# Refining a nanobody against a DUF551 domain

A loop leucine lay at the heart of the binding site on this DUF551 domain-containing protein, offering its side chain for hydrophobic packing and its backbone for hydrogen bonding. The binder was a nanobody of 120 residues. All structures and changes in binding described here were predicted by computation, not measured.

Target sequence: MTTDNWIKVEEKLPNENETVWITNGKGWVALGCLAYVEDGYLWGISNGEIYPKDGKIMTEVDLEEELDVKFWHSVPDIPKILKQTTQDDNTR

Starting nanobody: QVQLQESGGGLVQPGGSLRLSCAASGLPRRIVIESWYRQAPGKERELVATTNGVLRSDQYADSVKGRFTISRDNAKNTVSLQMNSLKPEDTAVYYCNLRNNFYDDEEDYWGQGTQVTVSS

This is the structural model for those sequences.
Amino acid sequence: MTTDNWIKVEEKLPNENETVWITNGKGWVALGCLAYVEDGYLWGISNGEIYPKDGKIMTEVDLEEELDVKFWHSVPDIPKILKQTTQDDNTR
Amino acid sequence: QVQLQESGGGLVQPGGSLRLSCAASGLPRRIVIESWYRQAPGKERELVATTNGVLRSDQYADSVKGRFTISRDNAKNTVSLQMNSLKPEDTAVYYCNLRNNFYDDEEDYWGQGTQVTVSS
Repeated sequence: MTTDNWIKVEEKLPNENETVWITNGKGWVALGCLAYVEDGYLWGISNGEIYPKDGKIMTEVDLEEELDVKFWHSVPDIPKILKQTTQDDNTR
Repeated sequence: QVQLQESGGGLVQPGGSLRLSCAASGLPRRIVIESWYRQAPGKERELVATTNGVLRSDQYADSVKGRFTISRDNAKNTVSLQMNSLKPEDTAVYYCNLRNNFYDDEEDYWGQGTQVTVSS
């Protein structure tokens, strides 16, 4: 509880396409993101393809029309060793 | 430059209808929470209706439930308030409010207001 720091989606939202932990508060936890598609927002759940990009952890997601996300939590930035390599090499 | 343009206000008899619209341009990101507020002379501004695009919920003040309907058109980037069965107590300036509650970027935009007067 005191070290939880999970955020209610009704109070604050993660940024669009930001990789975050998500949960319904009841029985599952996953990586995912909030995405905007044709005519609205949907939550996406990670399909397991996770990679570093622009100093952040990114994940590919499957969009879910009825995913019951109640809480989210930030993920760490990419590991420091990857930031150093990316900055010095400046390659993909 | 963000611009909100409200329209649809006017003078109407009790029992009549009006449709307010709020069109937005120049928004730096998509809006999640869209609301209508009103302020009558000598009273505090009050929430009338709100819609949340992530929670997929609409909420109304008790005084307008069943008579007012908020709606959103994402393609036209507009939000509307259909007001039916209007009463003299609905007389007020109505304001459009667009807000984001993203963790690191909270934005709050207000229109200039449109007058609604319900009088016999």

Numbering runs sequentially along each chain, with no antibody scheme. The leucine, target L13, shared a patch with target L34, Y41 and W43, which binder V32, V54 and F102 covered. Each candidate changed the nanobody and was compared with the parent sequence, the best design up to that point.

## The CDR3 backbone pairing and the edge of the patch

The first candidate changed Y to W at position 103 in CDR3, where the tyrosine lay against target I7 and W72 and paired backbones with L13. Predicted binding was essentially unchanged, and the parent stayed. Tryptophan kept these contacts and reached target K12, but binder V32 lost touch with L13, so gains and losses may have cancelled.

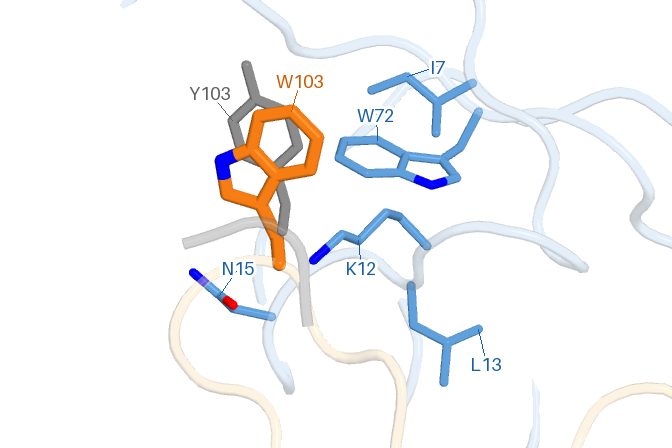
Y to W at position 103 near target I7, K12, L13 and W72, with the old side chain gray, the new one orange and target residues blue. Throughout, dashed lines are the polar contacts of just the one model drawn; some don't hold up in repeat predictions, and the text doesn't count them.

Next came G to A at position 53 in CDR2, where glycine only grazed target Y41. The calculation favored this candidate, which became the parent. The added methyl group rested against Y41, probably filling a small gap beside the ring.

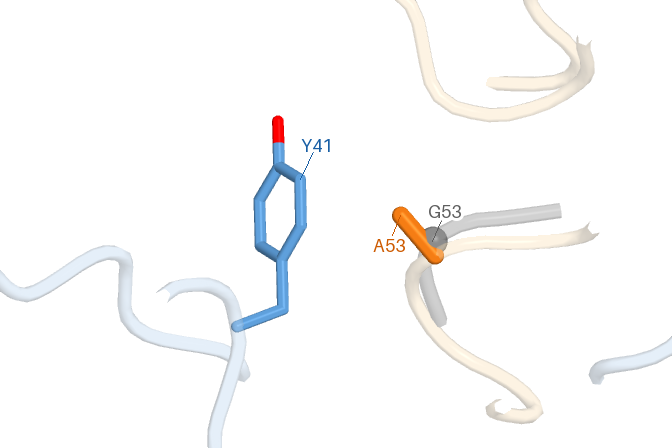
G to A at position 53, beside target Y41.

N to E at position 101 was combined with D to Y at position 104. The asparagine had lain along target E11, K12 and L13, hydrogen bonding to the E11 backbone, while the aspartate brushed target N15. Predicted binding was sharply reduced. Binder E101 formed a salt bridge with K12 but gave up the packing and the E11 bond, Y104 made little contact, and F102 slipped off target E16 and Y41. One exposed charge pair probably could not repay those losses.

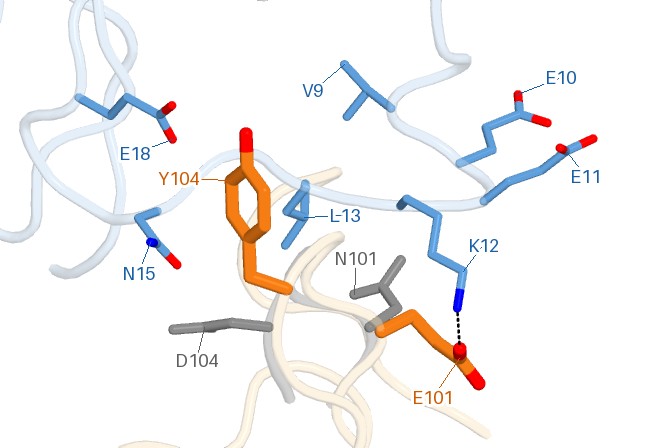
N to E at position 101 and D to Y at position 104, with target V9 through L13, N15 and E18.

A to Y at position 53 replaced the methyl group touching target Y41 with a ring. This was a poorer predicted binder, so alanine remained. The tyrosine hardly met Y41, suggesting that the gap suited only a small side chain.

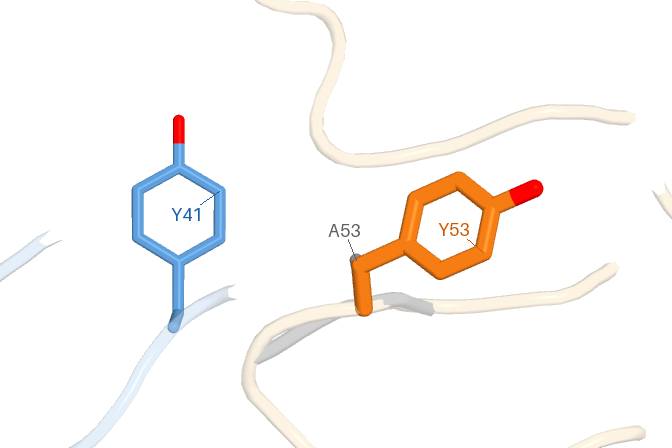
A to Y at position 53, next to target Y41.

Another candidate paired R to Y at position 56 with D to E at position 104. In the parent, the arginine bonded to the backbone of target E65 and the aspartate skimmed N15. The pair was strongly disfavored by the calculation. Tyrosine bonded to the target Y41 backbone instead, and glutamate stayed marginal. Removing a positive charge near an acidic loop may have hurt, though neither change was tested alone.

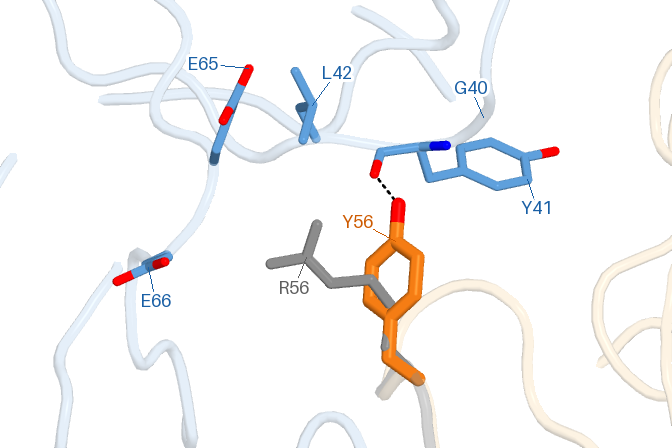
R to Y at position 56, with target G40, Y41, L42, E65 and E66.

R to H at position 30, N to Y at position 101 and Y to E at position 103 were then made together. Binder R30 had formed a salt bridge with target E16 and leaned on Y36, N101 had followed target E11 to L13, and Y103 had touched K12 and W72. The result was superior by the score and became the parent.

Binder H30 lost the salt bridge but contacted target Y36 and Y41. Y101 stretched along target E10 to L13 and hydrogen bonded to the V9 backbone. E103 kept the L13 pairing and W72 contact, despite lying near the like charge of target E18. The tyrosine's wider coverage was a plausible source of the gain, but this candidate could not separate the changes.

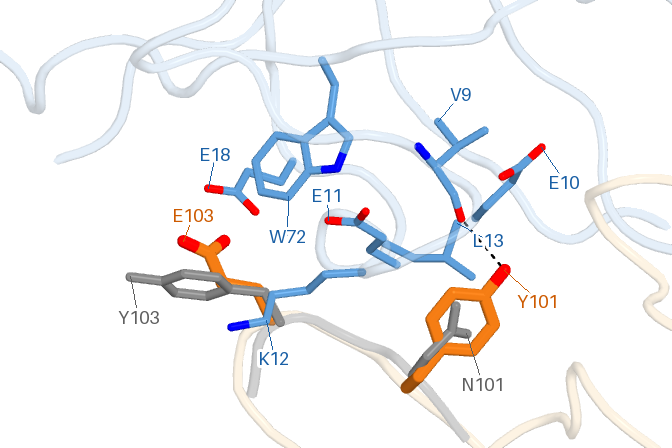
N to Y at position 101 and Y to E at position 103, with target V9 through L13, E18 and W72.

## The hydrophobic patch and CDR2

F to V at position 102 removed a ring that sat against target L13, E16 and Y41. The change was predicted to destabilize the complex greatly. Valine made only glancing contact with target K12 through N15, apparently too short to reach across to Y41.

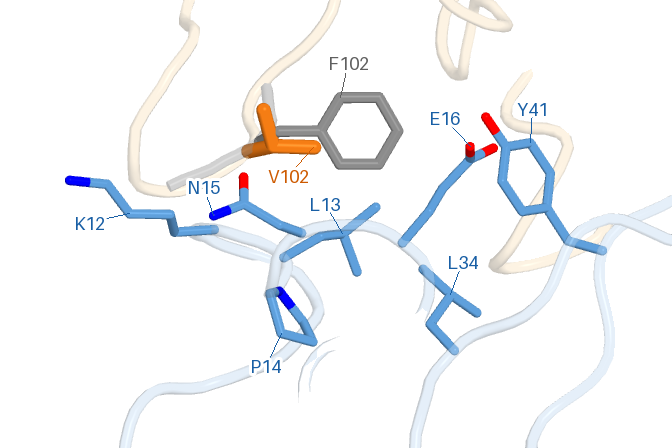
F to V at position 102, among target K12 through E16, L34 and Y41.

S to T at position 57 altered a residue with no lasting target contact. The calculation barely distinguished it from the parent, which was kept. Threonine likewise stayed clear of the target.

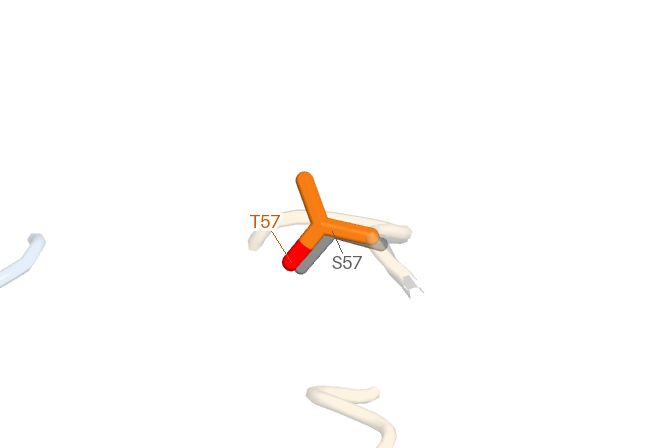
S to T at position 57, with no target residue near enough to draw.

V to P at position 54 came with R to N at position 56. The valine had nestled among target L13, L34, Y41 and W43, and the arginine had bonded to the Y41 and E65 backbones. This candidate was far inferior by the score. It could not be placed reliably on the target, so its contacts were unknown. Proline may have distorted CDR2, and asparagine lacked arginine's reach.

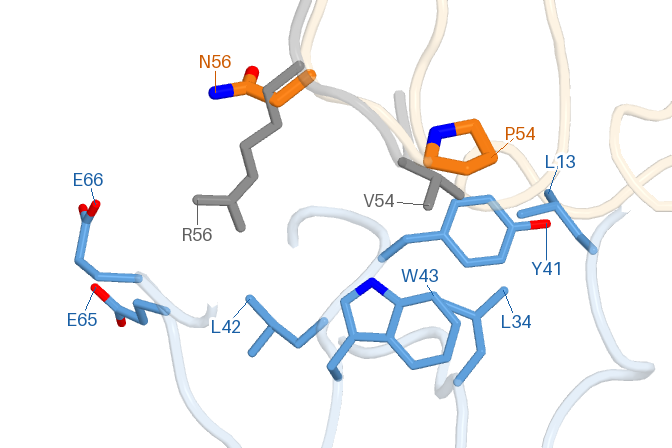
V to P at position 54 and R to N at position 56, overlaid on the parent's pose near target L13, L34, Y41, W43 and E65.

V to P at position 32 accompanied D to S at position 104. The valine had touched target L13 and Y41, and the aspartate had rested on N15, bonding to it through backbone. Predicted binding fell steeply. Yet proline retained both contacts and serine hydrogen bonded to N15, while binder H30 traded packing on target Y41 for a bond to Y36. These modest shifts did not explain so large a drop.

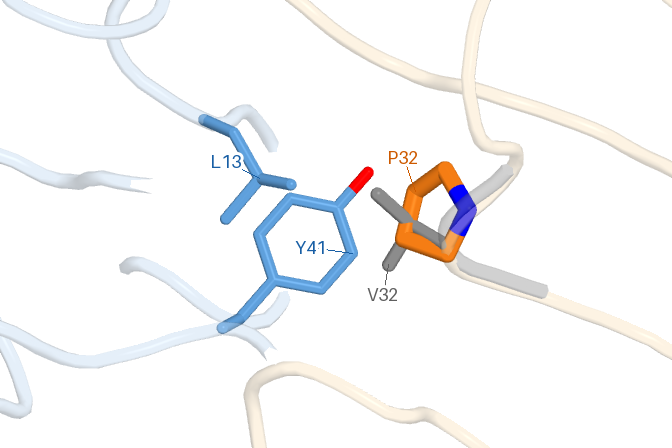
V to P at position 32, against target L13 and Y41.

V to S at position 54 and D to T at position 104 altered the residue in the middle of the patch and the one beside target N15. The result was a much poorer predicted binder, with no trustworthy binding pose. A small polar serine probably covered the hydrophobic patch badly, although the threonine could have shared the blame.

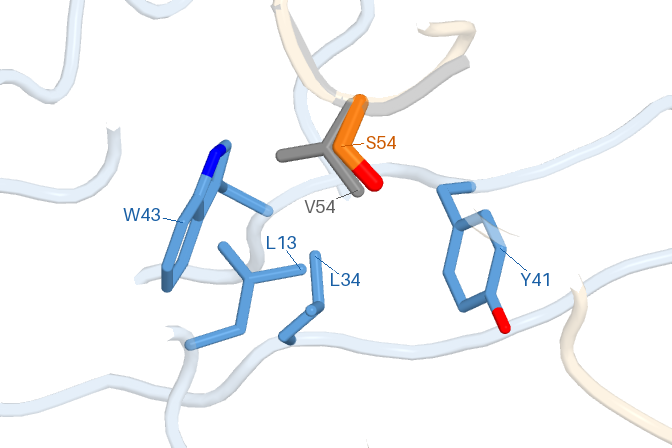
V to S at position 54, overlaid on the parent's pose with target L13, L34, Y41 and W43.

## CDR1 and the rim of the interface

E to M at position 34 and D to T at position 58 replaced binder residues that had no consistent target contact. Predicted binding improved, and this became the parent. Neither new residue engaged the target, and binder H30 lost its backbone bond to target Y41, so the contacts did not explain the gain. Shedding negative charge near an acidic target, or steadying the loops, may have helped.

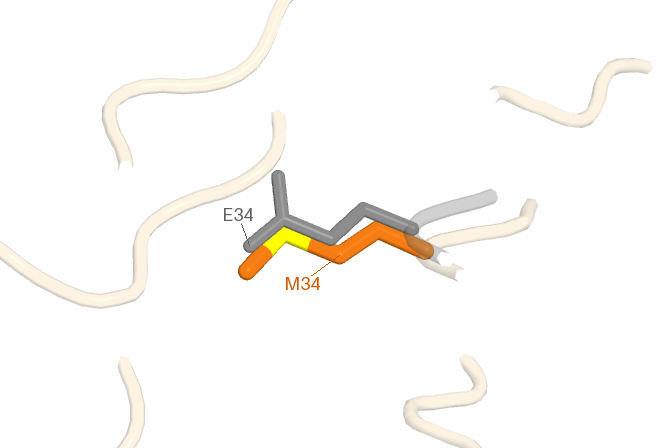
E to M at position 34, with no target residue close enough to show.

The next candidate carried V to M at position 32, E to R at position 103 and E to Q at position 106. The old residues had respectively touched target L13 and Y41, lain by W72 and E18, and formed a salt bridge with K12. The calculation heavily disfavored the combination. Binder R103 gained a salt bridge with E18, but M32 lost Y41 and Q106 scarcely reached K12. Those losses may have outweighed the new charge pair.

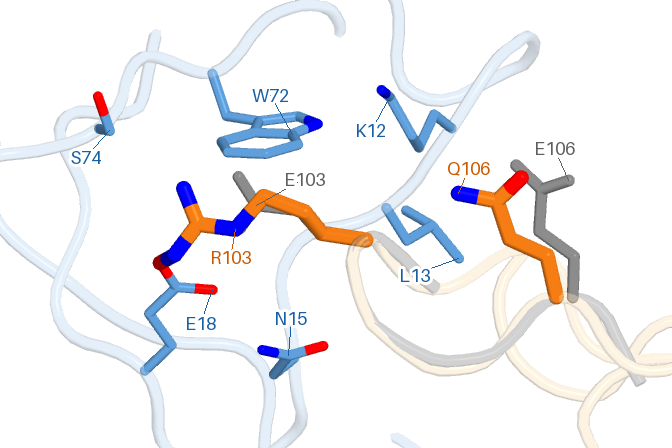
E to R at position 103 and E to Q at position 106, near target K12, L13, E18 and W72.

Y to L at position 101 removed the ring lying along target E10 to L13 and the bond to V9. Predicted binding was reduced. Leucine kept only the backbone pairing with L13, supporting the idea that tyrosine's length and hydroxyl group mattered here.

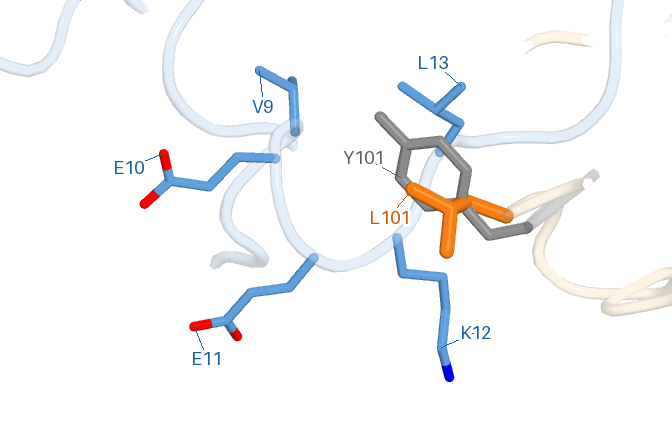
Y to L at position 101, alongside target V9 through L13.

H to P at position 30 was joined by D to Y at position 105. The histidine had leaned on target Y36, while the aspartate had no steady partner. Predicted binding held about level, and the parent was retained. Proline kept Y36 and made a backbone bond to target Y41, and tyrosine reached N15, but these added contacts brought no clear benefit.

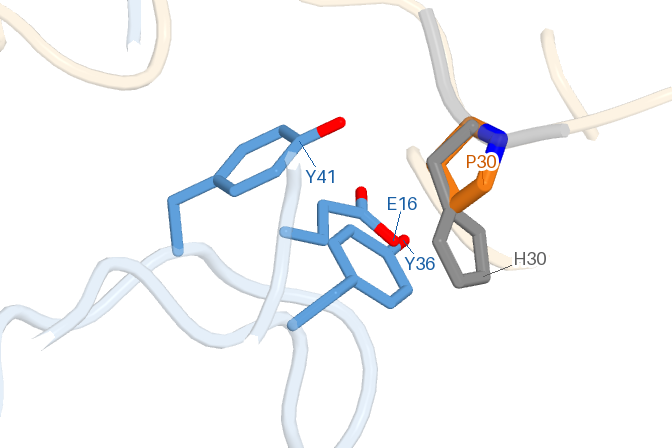
H to P at position 30, with target E16, Y36 and Y41.

H to Y at position 30 enlarged the ring touching target Y36. This candidate was inferior by the score. Tyrosine made the same contacts as proline had, but binder R56 lost its bond to the target E65 backbone, so the larger ring may have shifted the fit.

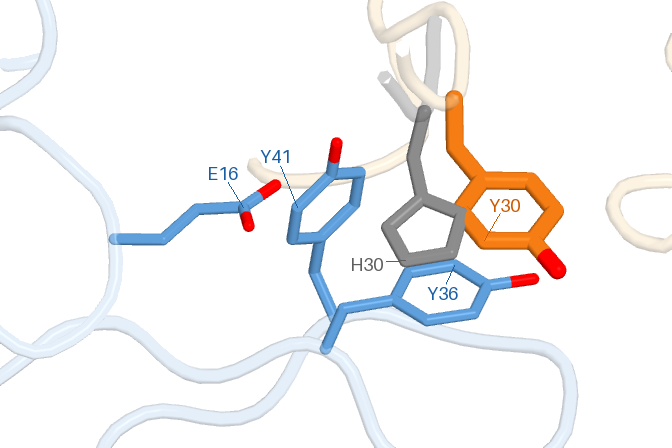
H to Y at position 30, near target E16, Y36 and Y41.

V to I at position 32 and E to Y at position 106 altered the packing on target L13 and Y41 and the salt bridge with K12. The pair was predicted to destabilize the complex. Isoleucine kept valine's contacts, but tyrosine found no partner and binder F102 left L13. The lost salt bridge or crowding by isoleucine could each have contributed.

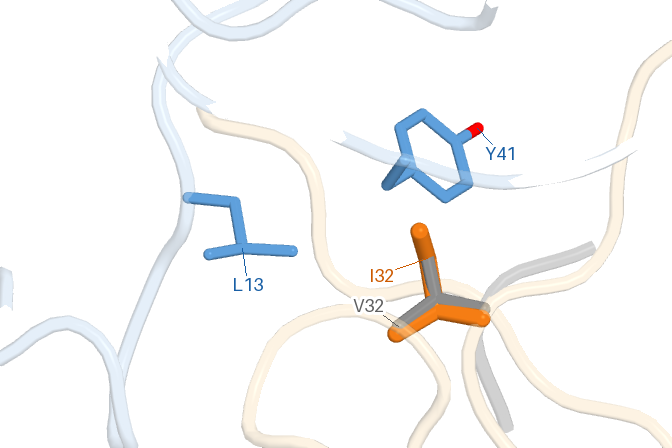
V to I at position 32, beside target L13 and Y41.

## The complete interface

The best design was the candidate that added M34 and T58 to the inherited H30, A53, Y101 and E103. It was a far better predicted binder than the starting nanobody, with a confidently modelled interface.

Final nanobody: QVQLQESGGGLVQPGGSLRLSCAASGLPRHIVIMSWYRQAPGKERELVATTNAVLRSTQYADSVKGRFTISRDNAKNTVSLQMNSLKPEDTAVYYCNLRNYFEDDEEDYWGQGTQVTVSS

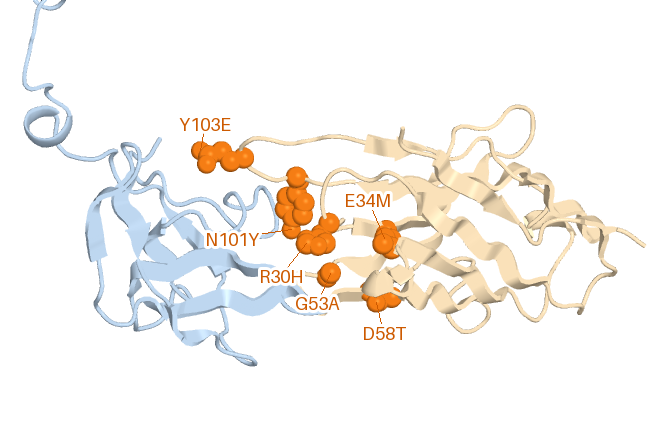
The final complex, with the target pale blue, the binder pale orange and side chains that differ from the start as orange spheres.

The predictions favored hydrophobic cover over target L13, L34, Y41 and W43, supplied by valines at binder positions 32 and 54 and phenylalanine at 102, with a small alanine at 53. In CDR3 they favored tyrosine at 101 along target V9 to L13, with positions 101 and 103 pairing backbones with L13. Position 103 accepted varied side chains against target W72, and histidine suited position 30 beside target Y36. Uncharged residues at 34 and 58 were favored as a pair.

The calculation argued against shrinking binder F102 or Y101, and against tyrosine at 30 or 53. Binder V32, V54, R56, D104 and E106 seemed worth keeping, since every candidate that replaced one was disfavored, though always in combination with other changes. New salt bridges did not rescue candidates that gave up packing on the central patch.